An arginine juts from a helix of the target, a STAS/SEC14 domain-containing protein from Planococcaceae, just past a loop bearing two prolines. A 63-residue minibinder is modelled against this surface, which it meets with its first two helices.

Target: MLVVEKERYNMAIYEAKQELHVQILGFIRDDVVDEYIADLTATTKRVSKNMYTLVVDATYQAPVPRKVSANLGATMMTYGTLGFKEILIIMPVSKIAYVQIRNGLEPYNFPGKLYDTLAEFEARQR

Starting binder: MNEELIDEVVEVLEEVVEREGIKLSLEQIDKIIFEVVKRFENGDEEVTEENIEKAVIEAIESL

Predicted starting complex, target first:
């Protein structure tokens, strides 16, 4: 069930799989990040989080501007505070965006699993 | 590669794309950012928002 549908992200609840999917689309400015966190927070209240997997699909995420990049690791660490059973990240196809995420997470112990490609993510269940 | 310069080029590119209504693929976005960053790393141009914007526009026009 698609719950949020916006230009720069969408959110869907898959009850049968117990997955909350978020998809990042294109350029993300810092004001969009605030809206995204608010929508994610509201959406997580609709599920039993401790039974759900959070899937963050960043496949189509563009490189982010300075203010977003400076806080990228801290923002991603908030995924770990939401109480999900598991956190899965699909890394962007953009090489620059990929490096931004890796560098942003470097000073942290991120609790989620990172998949370098959508294909790797899809193969995880075989 | 200089992360601070990359982030500044990304900021300028996003502003130009939004302002001009330009649609770019992720591959084109990466290419433009790499080209502009290398231009400033290898050249004598002063790193300013104005100079980065000019370089970004030139890189877009060269696609």
């Amino acid at each position: 069930m698609l719950v949020v549908e916006k230009e720069r992200y969408n959110m869907a609840i898959y009850e049968a799989k117990q997955e909350l999917h978020v998809q990042i689309l294109g350029f993300i400015r810092d004001d969009v990040v605030d809206e995204y966190i608010a929508d994610l927070t509201a959406t997580t209240k609709r599920v039993s989080k401790n039974m759900y997997t959070l899937v963050v699909d960043a496949t189509y995420q563009a490189p982010v501007p300075r203010k977003v990049s400076a806080n990228l690791g801290a923002t991603m660490m908030t995924y770990g505070t939401l109480g999900f059973k598991e956190i899965l990240i699909i890394m962007p196809v953009s090489k620059i965006a990929y490096v931004q995420i890796r560098n942003g997470l470097e000073p942290y112990n991120f609790p989620g699993k990172l998949y370098d490609t959508l294909a790797e993510f899809e193969a995880r269940q075989r | 590669m200089n992360e601070e310069l990359i982030d500044e080029v990304v900021e300028v590119l996003e502003e130009v794309v939004e302002r001009e209504g330009i649609k770019l693929s992720l591959e084109q976005i990466d290419k433009i950012i790499f080209e502009v960053v290398k231009r400033f790393e290898n050249g004598d141009e002063e790193v300013t928002e104005e100079n980065i914007e000019k370089a970004v526009i030139e890189a877009i026009e060269s696609l």

All structures and changes in binding described here are computed, not measured. Target residues are always identified as such; all other residues, and all mutations, belong to the binder.

## Variant 1: V10W and D30F

Together, V10W and D30F are predicted to make the binder far inferior to the starting design. V10, in helix 1, rests on target P63, V64 and P65, while D30, in helix 2, hydrogen-bonds to target S94 and the backbone of target K95. The variant has no reliable bound arrangement. Crowding and lost hydrogen bonds are both plausible causes.

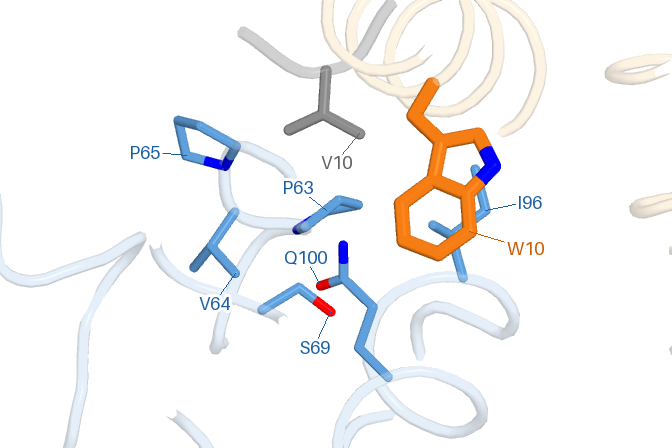
V10W beside target P63, V64 and P65, with the old side chain gray, the new one orange and target residues blue. Only one of the repeated predictions is pictured each time, with dashes for its possible hydrogen bonds; the discussion ignores those that don't recur across predictions.

## Variant 2: D30F and I33F

The computed binding verdict on D30F with I33F is much worse. I33 normally lies against target P63 and I96, a helical turn from D30. With rings at both positions, the binder cannot be placed convincingly, perhaps for lack of room.

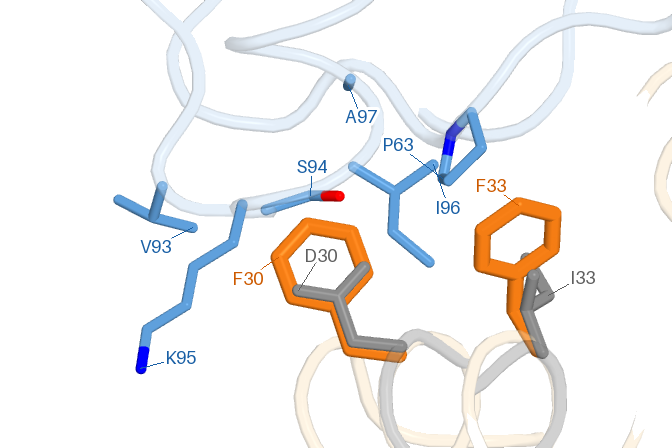
D30F and I33F, overlaid on the earlier pose, near target P63, S94 and I96.

## Variant 3: V10W, E14D and D30F

Here V10W, E14D and D30F are combined, and predicted binding is greatly diminished. E14, in helix 1, leans on target F27 and forms a salt bridge with target R29. Aspartate keeps the charge with less reach, but as in variant 1, no dependable complex emerges.

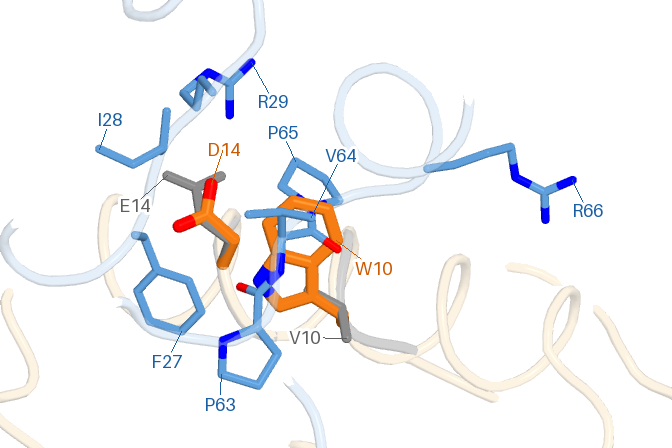
V10W and E14D, overlaid on the earlier pose, near target F27, R29 and P63.

## Variant 4: E11M and L26I

E11M with L26I is a predicted loss for binding. E11, in helix 1, sits against target P65, which methionine only grazes. In helix 2, isoleucine keeps leucine's contacts with target Y60, A62 and V93 and adds target S94. Elsewhere, E3 and D7 lose hydrogen bonds, and new salt bridges from D7 and E18 apparently do not compensate.

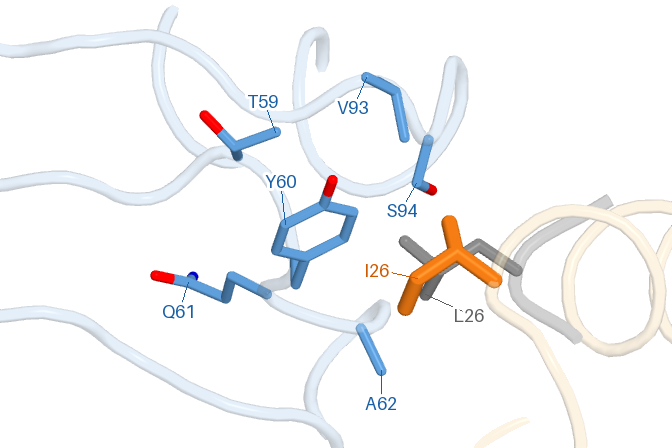
L26I among target Y60, A62, V93 and S94.

## Variant 5: V10N and E11D

The variant with V10N and E11D is expected to bind less strongly than the starting design. N10 hydrogen-bonds to the backbone of target V64, but its packing narrows to target P63. D11 leaves target P65 for the backbone and charged side chain of target R66. Giving up valine's nonpolar surface may cost more than these polar bonds return.

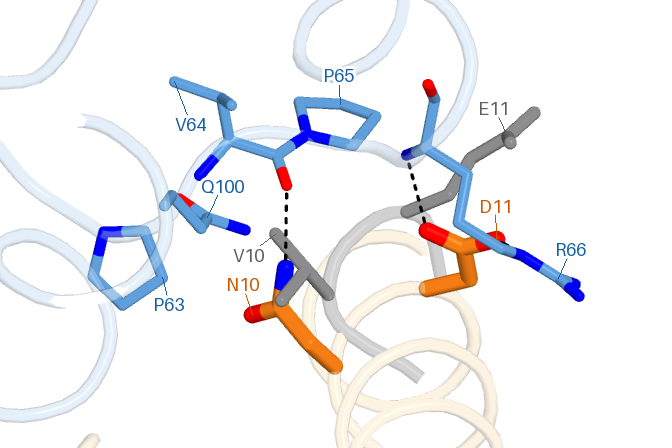
V10N and E11D along target P63 to R66.

## Variant 6: L26A, D30T and F34W

Versus the starting design, the combination of L26A, D30T and F34W is predicted to bind far worse. Along helix 2, it trims the leucine facing target Y60, removes the carboxylate at target S94 and enlarges the ring touching target I96. Any of these could explain why no clear binding mode remains.

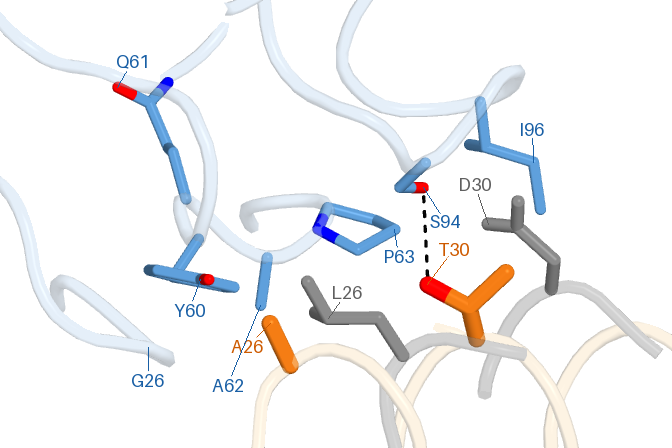
L26A and D30T near target Y60, A62, S94 and I96.

## Variant 7: E4D and E8S

E4D and E8S leave the binder inferior to the starting design in modelled binding. Both helix 1 glutamates pair with target R66. D4 keeps its salt bridge and adds a backbone hydrogen bond, whereas neutral S8 offers only a hydrogen bond. Less negative charge around the arginine may be the cost, along with contacts lost by D7 and V10.

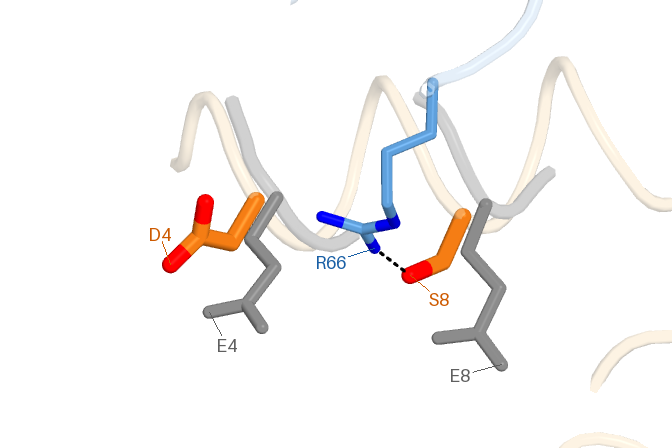
E4D and E8S beside target R66.

## Variant 8: E11D and V56I

For E11D with V56I, computed binding holds roughly steady, and the starting design stays. D11 again engages target R66, but D7 loses its hydrogen bonds to target S69 and Q100, and V10 leaves target P65, suggesting an even trade. Position 56, in helix 3, makes no lasting target contact. By comparison, V10N looks like the liability in variant 5.

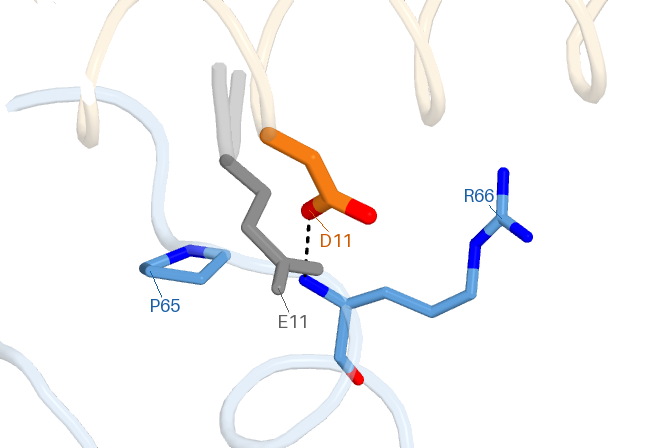
E11D beside target P65 and R66.

## Variant 9: E8D, E14I and F34L

Next come E8D, E14I and F34L, which enhance predicted binding. I14 gives up the salt bridge to target R29 and nestles against target F27, V64 and P65, a nonpolar patch suited to a branched hydrocarbon. D8 still pairs with target R66, and L34 still touches target I96. D7 and E11 also gain bonds to target R66.

The change at position 14 is an appealing explanation, but it is not tested alone. All three mutations carry forward into the best design so far.

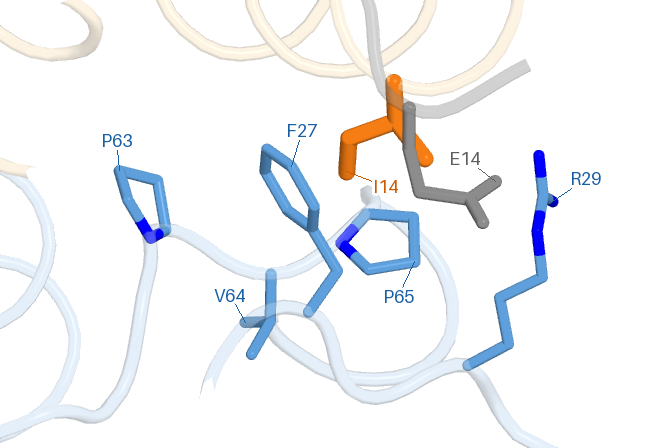
E14I among target F27, R29, V64 and P65.

## Variant 10: V10N, I14Q and L26T

V10N, I14Q and L26T amount to a loss in predicted binding. N10 gains hydrogen bonds to the target backbone, but Q14 trades target V64 and P65 for target R29, and T26 lets go of target Y60 and A62. Polar groups pay a price for leaving water, and these surfaces probably repay little of it.

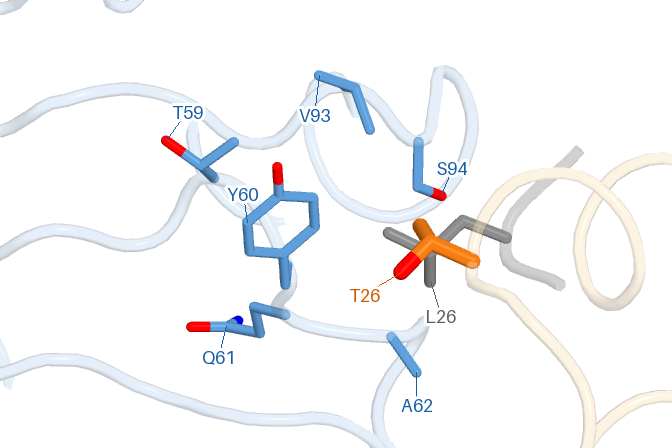
L26T near target Y60, A62, V93 and S94.

## Variant 11: E11K and E18F

With E11K and E18F, the binder is expected to hold much less strongly than the best design so far. K11 loses the hydrogen bond to the backbone of target R66, whose charge may repel it. F18, in helix 1, spreads over target R8, F27 and R29 but forfeits the salt bridge to the last. Both mutations remove acids facing arginines.

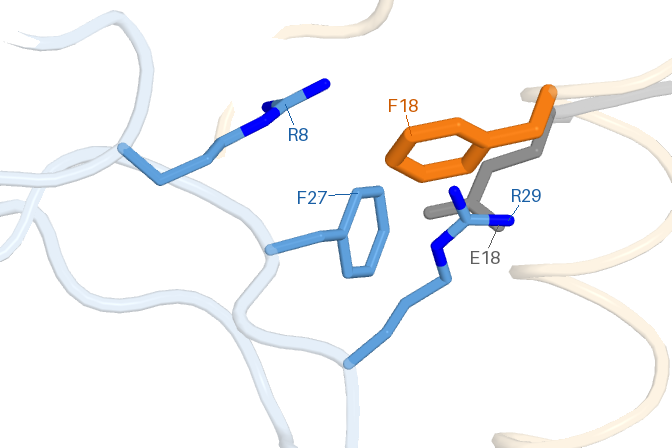
E18F beside target R8, F27 and R29.

## Variant 12: D8I, L26W and D30A

Against the best design so far, D8I with L26W and D30A is predicted to bind far worse. Isoleucine cannot form D8's salt bridge to target R66, alanine cannot reproduce D30's hydrogen bonds, and tryptophan may overfill leucine's place by target Y60. No trustworthy complex is available to separate these effects.

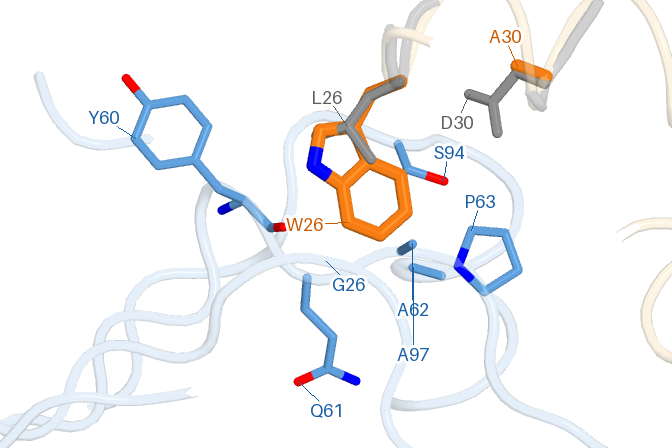
L26W and D30A, overlaid on the earlier pose, near target Y60, A62 and S94.

## Variant 13: E15T and D30F

E15T and D30F make the binder far inferior in predicted binding, and its position on the target becomes uncertain. E15, in helix 1, only brushes target R29. Suspicion therefore falls mainly on D30F, whose ring cannot replace the hydrogen bonds to target S94 and K95.

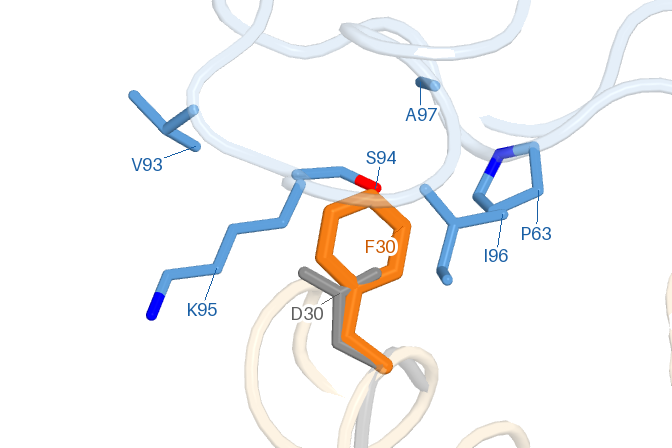
D30F, overlaid on the earlier pose, near target S94, K95 and I96.

## Variant 14: I14R, L26F and I29L

The computed verdict on I14R, L26F and I29L is sharply worsened binding. R14 leaves target V64 and P65 and brings a like charge close to target R29. F26 broadens its contacts, but L29, in helix 2, keeps target F27 while losing target P63. Repulsion probably contributes, as may the bonds to target R66 that D7 and E11 lose.

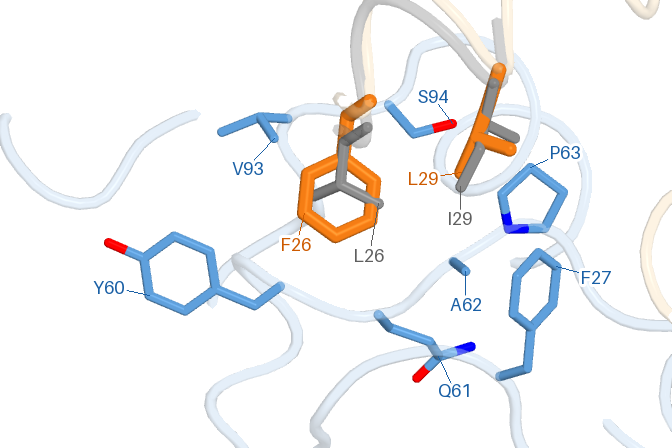
L26F and I29L near target F27, Y60, P63 and V93.

## Variant 15: D30Q and I33L

Here D30Q and I33L are examined, and they greatly diminish modelled binding. Glutamine is polar, but longer than aspartate and uncharged, and leucine shifts the branch facing target P63 and I96. Even these modest changes leave no well-defined complex, suggesting that this stretch needs a precise fit.

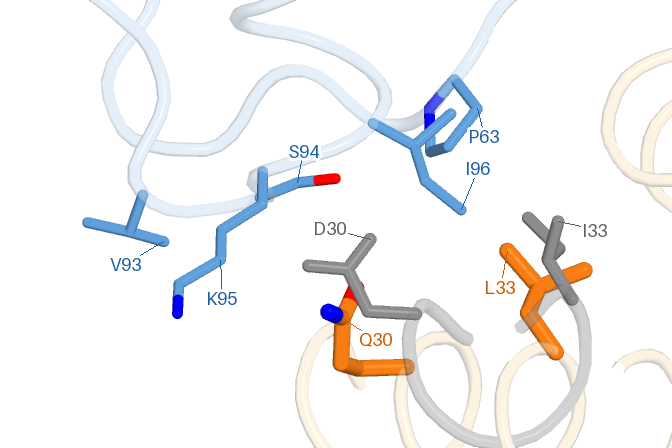
D30Q and I33L near target P63, S94, K95 and I96.

## Variant 16: D8Q, I14N and L26I

D8Q, I14N and L26I are a large predicted loss for binding. Q8 disengages from target R66, as does E11, and N14 retains only target F27 from the nonpolar patch. I26 preserves leucine's contacts, so the helix 1 changes look more costly, although L26I also appears in the setback of variant 4.

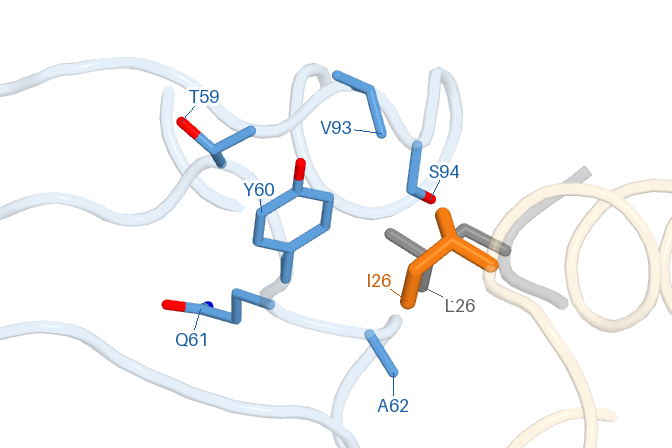
L26I beside target Y60, A62, V93 and S94.

## Variant 17: I14T, E18D and L34M

The variant carrying I14T, E18D and L34M is expected to bind much less strongly than the best design so far. D18 keeps the salt bridge to target R29 without packing against it, and M34 stays on target I96. The smaller T14 misses target V64 and P65, a likely cost, though the contacts do not fully explain so large a drop.

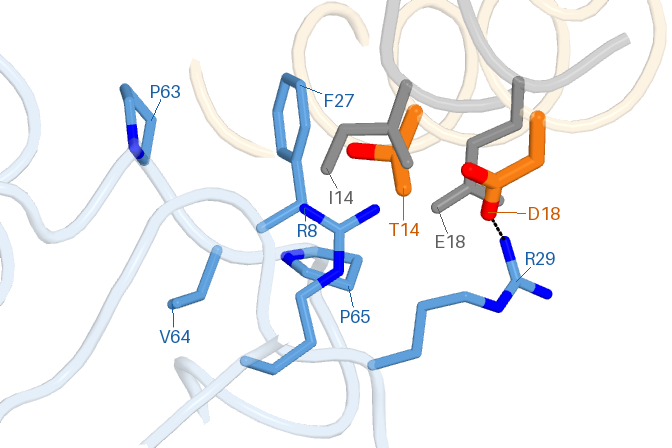
I14T and E18D near target F27, R29, V64 and P65.

## Variant 18: V10I and E11D

Versus the best design so far, V10I with E11D is predicted to bind better, and both mutations carry forward. I10 stays on target P63 with a larger nonpolar side chain. D11 keeps the hydrogen bond to the backbone of target R66, adds a salt bridge to it and rests on target P65. E18 also gains a salt bridge to target R8.

E11D brings no clear gain in variant 8, so the benefit here may come from V10I, from the pairing or from the changed background.

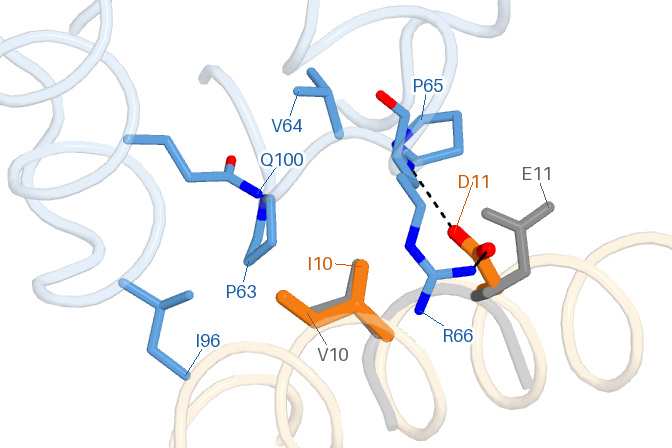
V10I and E11D along target P63, V64, P65 and R66.

## Variant 19: E18W and D30R

E18W and D30R make the binder inferior to the best design so far in predicted binding. W18 exchanges salt bridges with target R8 and R29 for broad packing that extends to target F27, I28 and V32. R30 makes no lasting contact, and neighbouring L26 and I33 lose target V93 and P63, respectively. The tryptophan's extra surface apparently cannot offset these losses.

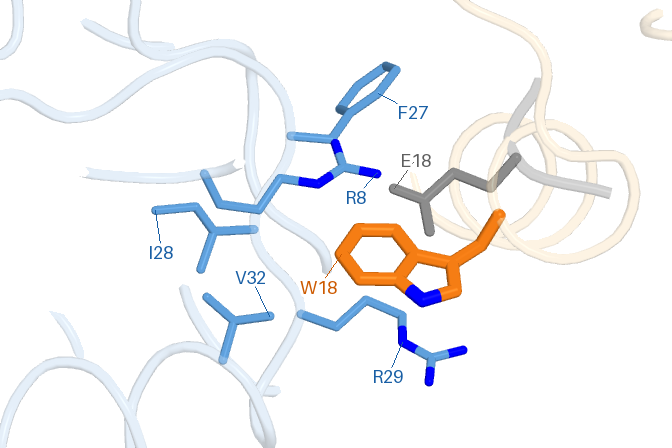
E18W among target R8, F27, I28, R29 and V32.

## The resulting design

Variant 18 is the best overall. It carries E8D, V10I, E11D, E14I and F34L, and is predicted to bind far better than the starting design.

Final binder: MNEELIDDVIDVLIEVVEREGIKLSLEQIDKIILEVVKRFENGDEEVTEENIEKAVIEAIESL

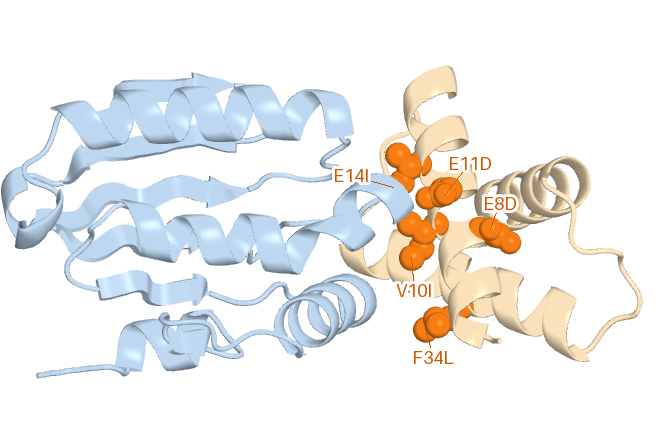
The final complex, with the target pale blue, the binder pale orange and side chains that differ from the start as orange spheres.

## What the target wants

On helix 1, the predictions favor a nonpolar centre flanked by acids. E4, D7, D8 and D11 surround target R66, and E18 pairs with target R8 and R29. Between them, I10, I14 and V17 cover target F27 and the target's P63 to P65 loop.

On helix 2, they favor medium-sized aliphatic side chains: L26 against target Y60, A62 and V93, and I29, I33 and L34 across target F27, P63 and I96. They also favor keeping the short, acidic D30 bonded to target S94 and K95. Every variant that replaces it fares worse, though none changes it alone.

The predictions argue against large aromatics at positions 10, 26, 30 and 33, polar replacements at 10 and 14, and removing acids or adding positive charge near the target's arginines. Because the mutations come in groups, each of these preferences remains an inference.